# Nanobody replacements against a Schistosoma haematobium protein-tyrosine-phosphatase

The target was a protein-tyrosine-phosphatase from Schistosoma haematobium, possibly a single domain of it: MDEIIPGLWLGPMPFAENISVLKRNGIMSILTLDILPLDCNVFKGFNMKFLYLRDEPSQDLLEILEDALSFIDESIKNNSNILVHCAMGVSRSASVVIAYLMRRNHLSYEEAYNIVSTKRSIL

The starting nanobody, numbered sequentially along the chain: QVQLVESGGGLVQAGGSLRLSCAASGITFSDYLMAWYRQDPGKQRALVARILFDFFIDYDDSVKGRFTISRDNAKNTVHLQMNSLKPEDTAVYYCNAKSLFKSVEYWGQGTQVTVSS

Predicted starting complex, target first:
């Protein structure tokens, strides 16, 4: 997992062995963009948000994006570092982080994409 | 003034291919979720494919593996490569743009695709 900007992390699905690394990096919030949430018993004490997102054309992708960006904003305002993740695959979590940078840092898509791709080589 | 202009429709035999193009003007193209919809006679428009940025892609199940959506942000274009066409793909195809940050949506005029047996 990689810190994209101060306090905003992008990475794969965390497991129980990752909890010490998350806490060491000050990550107290987790945003999950997936078909299944994280196990709340494993990740006790984290401020978690689950947004159900699969390859379904009926889903309101823009509403899901708005909910994601609001959660990132709230976490950062409360001085909680945040991990944004999905399962294996890059598009869902990376798209949310790119959109967040564009909206909050007033970056162009190209600028936001370059920041993310420089920090996370799997783009 | 915002415009979405579709091209590339026409008549093709079953098993054939077409490539639809949509040229966008008057918008900051990369700020938009781009999509292709189609309308069968007597039905509502249905999503065929959508693309966010150039890598977050969704397809309707009926076209997966046959159609490919792509976009070129430098040229302000979105494309639909339609392979292995079937008579049930016959429809008017519409380009759609939805803003990521504003409550605005734009439609093209549509292009007819007709697949003969």
């Amino acid at each position: 997992m990689d810190e994209i900007i101060p306090g905003l992390w992008l990475g794969p699905m965390p497991f129980a062995e990752n909890i010490s690394v998350l806490k060491r990096n000050g990550i107290m919030s987790i945003l999950t963009l997936d078909i299944l949430p994280l196990d709340c018993n494993v990740f006790k004490g984290f401020n978690m948000k689950f947004l159900y997102l699969r390859d379904e054309p009926s889903q309101d992708l823009l509403e899901i994006l708005e909910d994601a960006l609001s959660f990132i904003d709230e976490s950062i305002k409360n001085n909680s570092n945040i991990l944004v993740h999905c399962a294996m695959g890059v598009s869902r979590s990376a798209s949310v982080v790119i959109a967040y940078l564009m909206r909050r840092n007033h970056l162009s898509y190209e600028e936001a994409y370059n920041i993310v791709s420089t920090k996370r080589s799997i783009l | 003034q915002v415009q979405l202009v579709e091209s590339g429709g026409g008549l093709v035999q079953a098993g054939g291919s077409l490539r639809l193009s949509c040229a966008a003007s008057g918008i900051t193209f990369s700020d938009y979720l781009m999509a292709w919809y189609r309308q069968d006679p007597g039905k509502q428009r249905a999503l065929v494919a959508r693309i966010l940025f150039d890598f977050f892609i969704d397809y309707d199940d009926s076209v997966k593996g046959r159609f490919t959506i792509s976009r070129d942000n430098a040229k302000n274009t979105v494309h639909l490569q339609m392979n292995s066409l079937k008579p049930e793909d016959t429809a008017v195809y519409y380009c759609n743009a939805k803003s990521l940050f504003k409550s605005v949506e734009y439609w093209g005029q549509g292009t007819q695709v007709t697949v003969s047996s």

All structures and effects on binding described here came from computational prediction, not from laboratory measurement.

## D54E

Binder D54, in CDR2, hydrogen-bonded to target Y109. With D54E, predicted binding improved over the starting design. The glutamate kept the bond and also packed against the tyrosine, probably thanks to its extra methylene. This mutant became the incumbent, the design on which the next replacements were made.

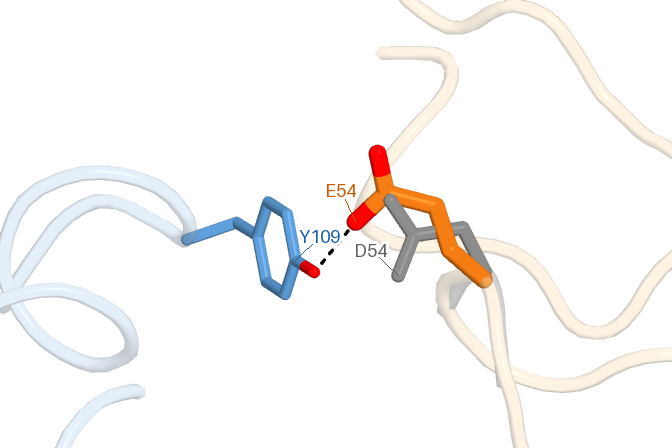
D54E beside target Y109, with the old side chain gray, the new one orange and target residues blue. These views use one predicted model apiece and draw its polar contacts as dashes; some don't hold up in repeat predictions, and the text doesn't count them.

## S30D

Binder S30, in CDR1, also rested against target Y109. The binder bearing S30D performed about like the incumbent in the prediction. Aspartate made the same contact and apparently found no partner for its charge, so the serine stayed.

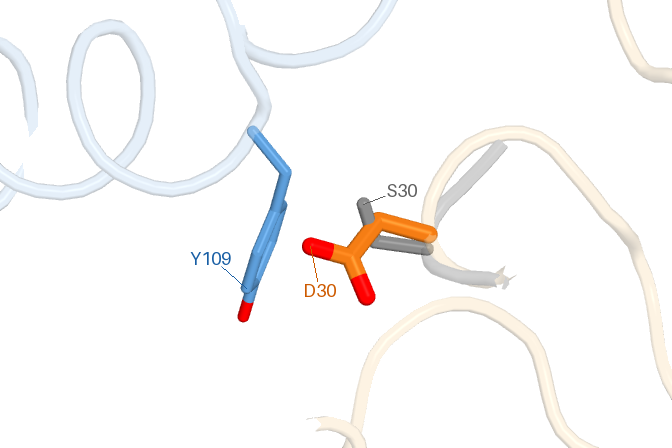
S30D and target Y109.

## F56H

Binder F56, in CDR2, lay against target L53, L61, R92 and S95. Carrying F56H, the binder was predicted to attach less firmly. Histidine retained only R92, and although binder K98 gained a salt bridge to target D60, binder L33 and F53 lost touch with target L61 and A99, respectively. A smaller, more polar ring was probably a poor substitute among these leucines, and the replacement was dropped.

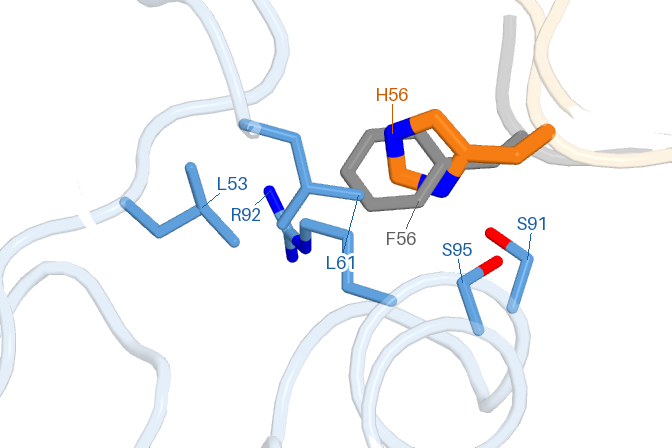
F56H among target L53, L61, S91, R92 and S95.

## F53D + F55L + F56L

Besides F56, CDR2 presented F53 to target S95, I98, A99, M102 and Y109, and F55 to target S91, S95, I98 and Y113. Once F53D + F55L + F56L was introduced, the modelled interaction weakened sharply. No reliable pose emerged, and the incumbent stood. Removing the rings while bringing a charge to a largely nonpolar helix face was a plausible cause, but the blame could not be apportioned.

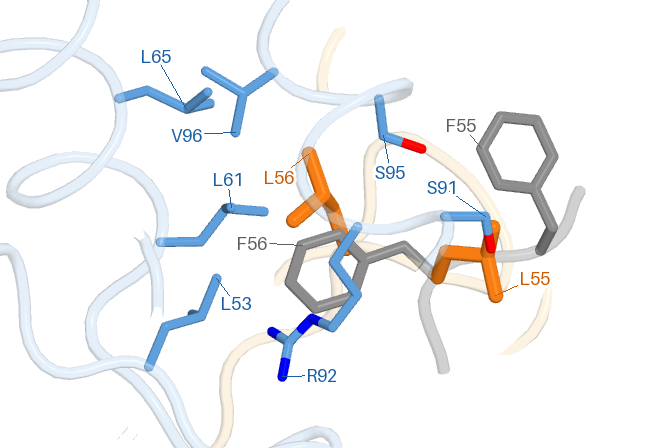
F55L and F56L near target L53, L61, S91, R92 and S95.

## R50G + L100I + S103R

Binder R50, in CDR2, hydrogen-bonded to the backbone of target E56 and Q59 and leaned on P57 and L61. In CDR3, the backbone of L100 bonded to target R103, while S103 had no consistent partner. With R50G + L100I + S103R, computed binding improved over the incumbent.

G50 only grazed target S58 and Q59, I100 just brushed target L62 and L65, and the binder's new R103 found no lasting contact. The gains lay elsewhere: binder L33 left target L61 for S58 and Q59, and framework Y37 hydrogen-bonded to target Q59. Removing the long arginine may have let this stretch of target settle closer, although no replacement was tested alone. All three were carried forward.

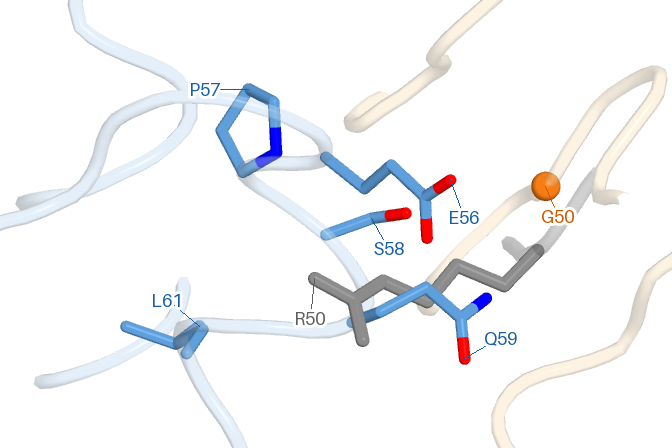
R50G beside target E56, P57, S58, Q59 and L61.

## L33I

Binder L33, in CDR1, now sat against target S58, Q59 and L62. The binder bearing L33I was predicted to underperform the incumbent by a wide margin. The pose shifted, isoleucine met target L61 and L62, and the hydrogen bonds from binder Y37 to target Q59 and binder E54 to target Y109 disappeared. Branching next to the backbone probably fitted poorly here, despite the unchanged size. Leucine was retained.

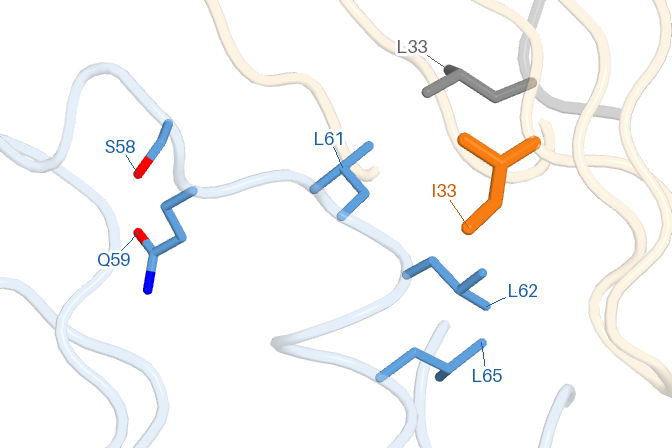
L33I with target S58, Q59, L61, L62 and L65.

## F53M

The ring of binder F53 covered target S95, I98, M102 and Y109. Carrying F53M, the binder was expected to attach far less firmly. The model could not place it with confidence, which suggested that a flexible hydrophobic chain was no substitute for a flat, rigid ring. The incumbent was unchanged.

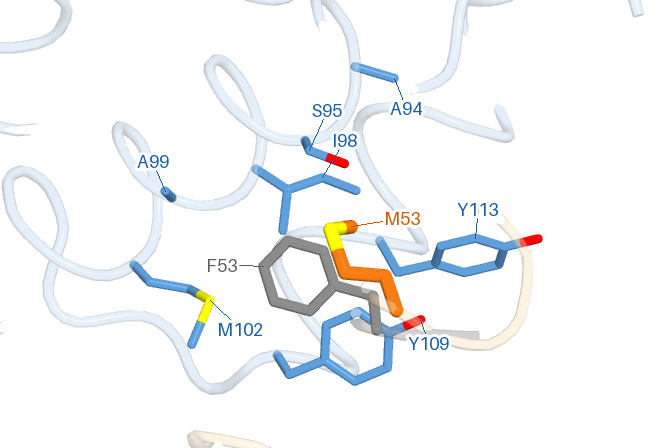
F53M laid onto the incumbent's pose, near target S95, I98, M102 and Y109.

## F56H in the G50 background

By now binder F56 touched target P57, S58, L61, S91 and R92, and no longer L53. Once F56H was introduced here, the predicted interaction strengthened. Histidine packed against target S58, S91 and R92 and hydrogen-bonded to S95 and the backbone of D55. Binder L52 picked up target L61, and framework K64 formed a salt bridge with target E56.

The earlier triple replacement had apparently moved this position into more polar surroundings, where the imidazole nitrogens could find partners. That would explain why the same replacement had opposite outcomes. This mutant became the incumbent.

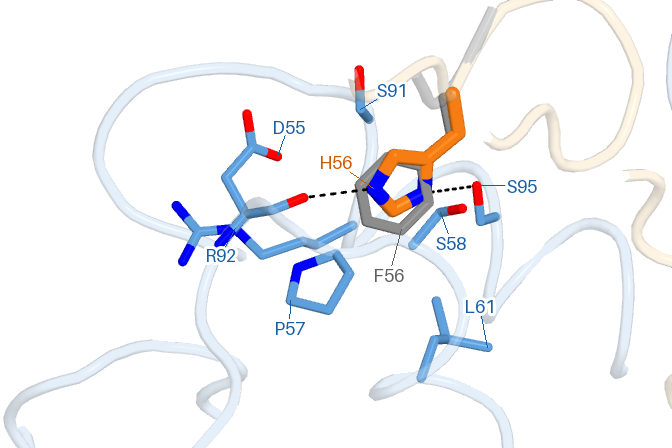
F56H among target D55, S58, S91, R92 and S95.

## F55V

Binder F55 reached across target S91, A94, S95, I98, Y113 and L123. With F55V, modelled binding deteriorated severely against the incumbent. Valine kept only S91 and Y113, and binder H56 exchanged its bond to target S95 for one to S91. The short side chain presumably left much of the pocket empty, and it was not kept.

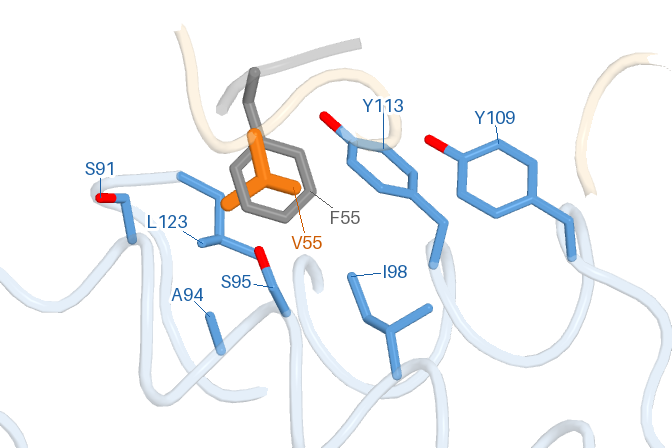
F55V with target S91, A94, S95, I98, Y113 and L123.

## S30A + E54L + F101H

Binder S30 and E54 both touched target Y109, E54 with a hydrogen bond, while F101 in CDR3 lay on target L65, A99, M102 and R103. The binder bearing S30A + E54L + F101H fell far below the incumbent in the prediction. It docked differently, with the A30 backbone bonded to target S91, L54 against target E56 and L61, and H101 on target V90. Losing either the Y109 bond or the phenyl ring could have unseated it. None of the three was kept.

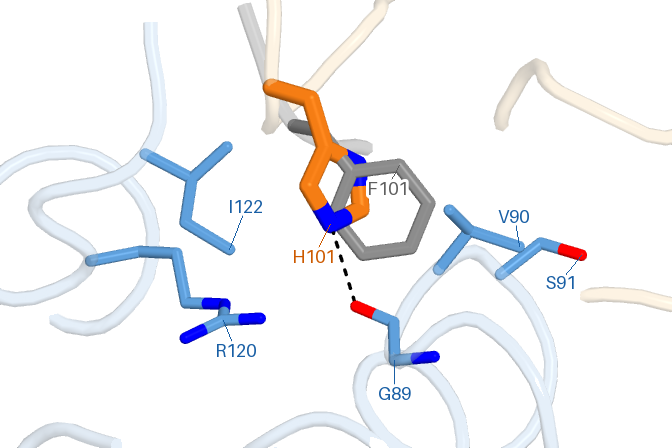
F101H near target G89, V90, S91, R120 and I122, with the incumbent laid onto the mutant's pose.

## F53Y

Binder F53 was packed against target S95, I98, A99, M102 and Y109. Carrying F53Y, the binder was predicted to attach much less firmly. Tyrosine gained a hydrogen bond to the backbone of target S95 but lost A99 and M102, and the bonds from binder Y37 to target Q59 and binder H56 to target D55 went too. Accommodating the hydroxyl probably displaced the ring and its neighbours. Phenylalanine stayed.

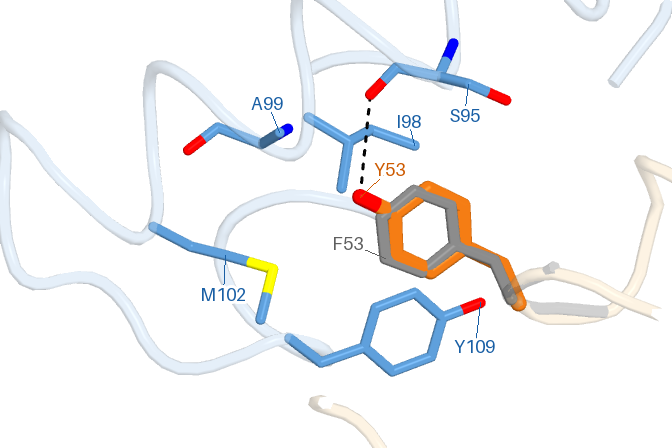
F53Y against target S95, I98, A99, M102 and Y109.

## F101L

Binder F101 bridged target L65 and the helix bearing A99, M102 and R103. Once F101L was introduced, the computed interaction weakened greatly. The binder took a different pose with leucine on target V90, as histidine had been in the triple mutant. This single replacement suggested that the phenyl ring helped fix the binder's orientation, and that hydrophobicity alone was insufficient. It was discarded.

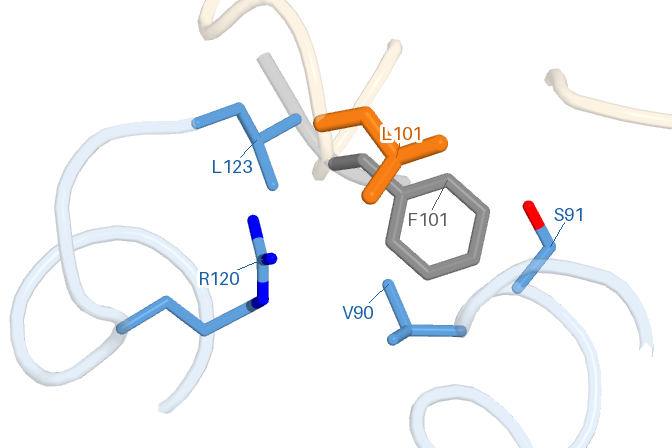
F101L near target V90, S91, R120 and L123, with the incumbent laid onto the mutant's pose.

## G50H

Binder G50 made only glancing contact with target S58. With G50H, predicted binding deteriorated steeply from the incumbent. Histidine merely brushed target P57 and L61, while binder L33 lost target S58 and Q59 and binder Y37 lost its bond to Q59. Those contacts had appeared when the arginine was removed, supporting the idea that bulk here held the target away. Glycine was retained.

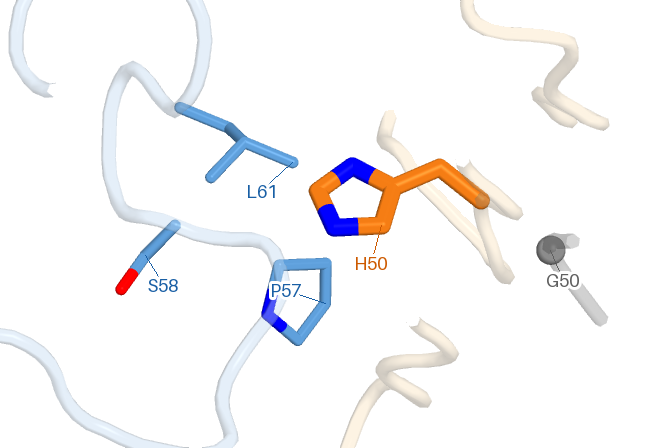
G50H beside target P57, S58 and L61.

## L33M + K98L + S99R

Binder L33 contacted target S58, Q59 and L62. In CDR3, K98 hydrogen-bonded to target Q59 and lay along L62, which binder S99 only skimmed. The binder bearing L33M + K98L + S99R was computed to underperform the incumbent badly. It had no dependable pose and was set aside. Leucine could not reproduce the lysine's hydrogen bond, and position 33 had already proved sensitive, but the effects were inseparable.

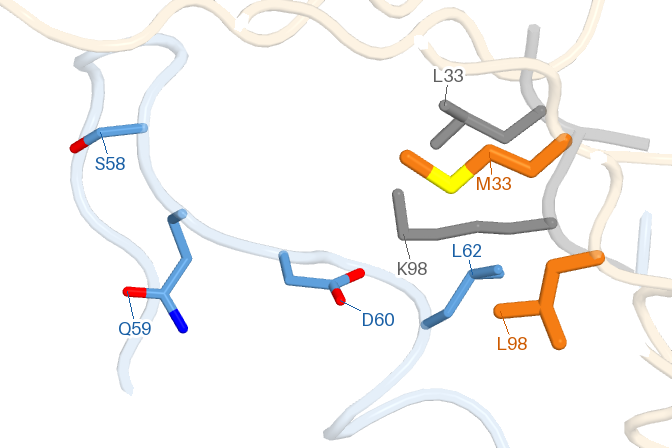
L33M and K98L near target S58, Q59, D60 and L62.

## I51P + H56L + K98H

Binder I51, in CDR2, scarcely met target S58, whereas H56 bonded to target D55 and S95, and K98 to target Q59. Carrying I51P + H56L + K98H, the binder was expected to attach far less firmly. Again no trustworthy pose was found, and the incumbent stood. Proline may have distorted the start of CDR2, leucine lacked the histidine's hydrogen-bonding groups, and H98 may have been too short. Any of these could have contributed.

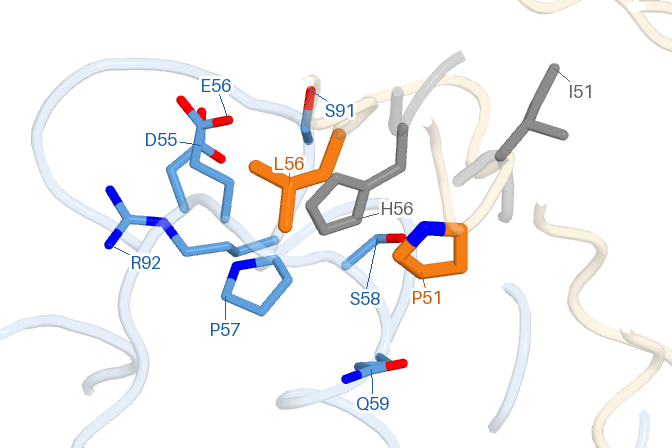
H56L and I51P laid onto the incumbent's pose, near target D55, S58, S91 and R92.

## I51E

This mutant changed only binder I51, with its marginal contact to target S58. Once I51E was introduced, the modelled interaction weakened drastically. The pose shifted, glutamate grazed target Y109, and binder S30 lost Y109 while L33 lost target S58 and Q59. The isoleucine's own contact hardly explained this. It usually points into a nanobody's core, where a charge could disturb CDR2. The replacement was not kept.

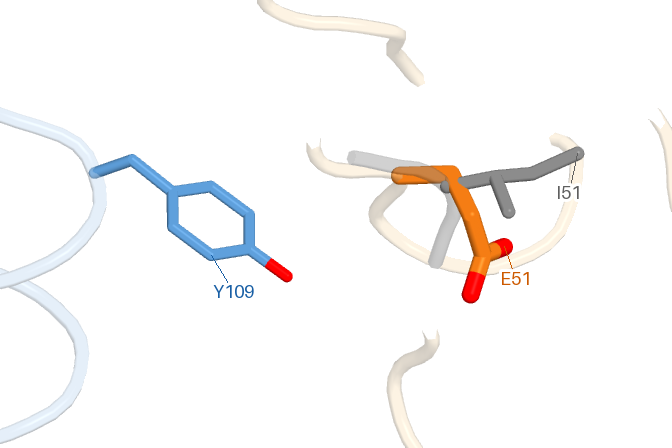
I51E and target Y109, with the incumbent laid onto the mutant's pose.

## The final design

The best design carried R50G + D54E + F56H + L100I + S103R. It was predicted to bind far better than the starting nanobody, with a confidently modelled interface.

Its sequence: QVQLVESGGGLVQAGGSLRLSCAASGITFSDYLMAWYRQDPGKQRALVAGILFEFHIDYDDSVKGRFTISRDNAKNTVHLQMNSLKPEDTAVYYCNAKSIFKRVEYWGQGTQVTVSS

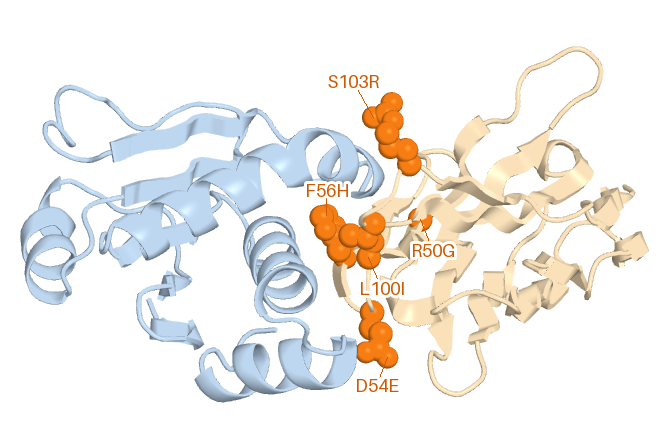
The final complex, with the target pale blue, the binder pale orange and side chains that differ from the start as orange spheres.

## What this target wants from a binder

The predictions favored phenylalanine at binder positions 53, 55 and 101, covering the target helix from S91 to R103 and nearby L65, Y109 and Y113. Smaller or more flexible side chains fared poorly there, as did an added hydroxyl at 53. Alongside these rings, glutamate at 54 was preferred to aspartate for engaging target Y109.

Around target D55 to L62, the predictions favored a close fit with polar partners: glycine at binder position 50, leucine at 33, and Y37 and K98 bonding to target Q59. Histidine at 56 helped only in the background containing G50. Binder position 30 tolerated aspartate, and the contributions of I100 and R103 remained unresolved.

The models argued against bulk at binder position 50, β-branching at 33 and a negative charge at 51. Even residues that hardly touched this target could decide whether their neighbours reached it.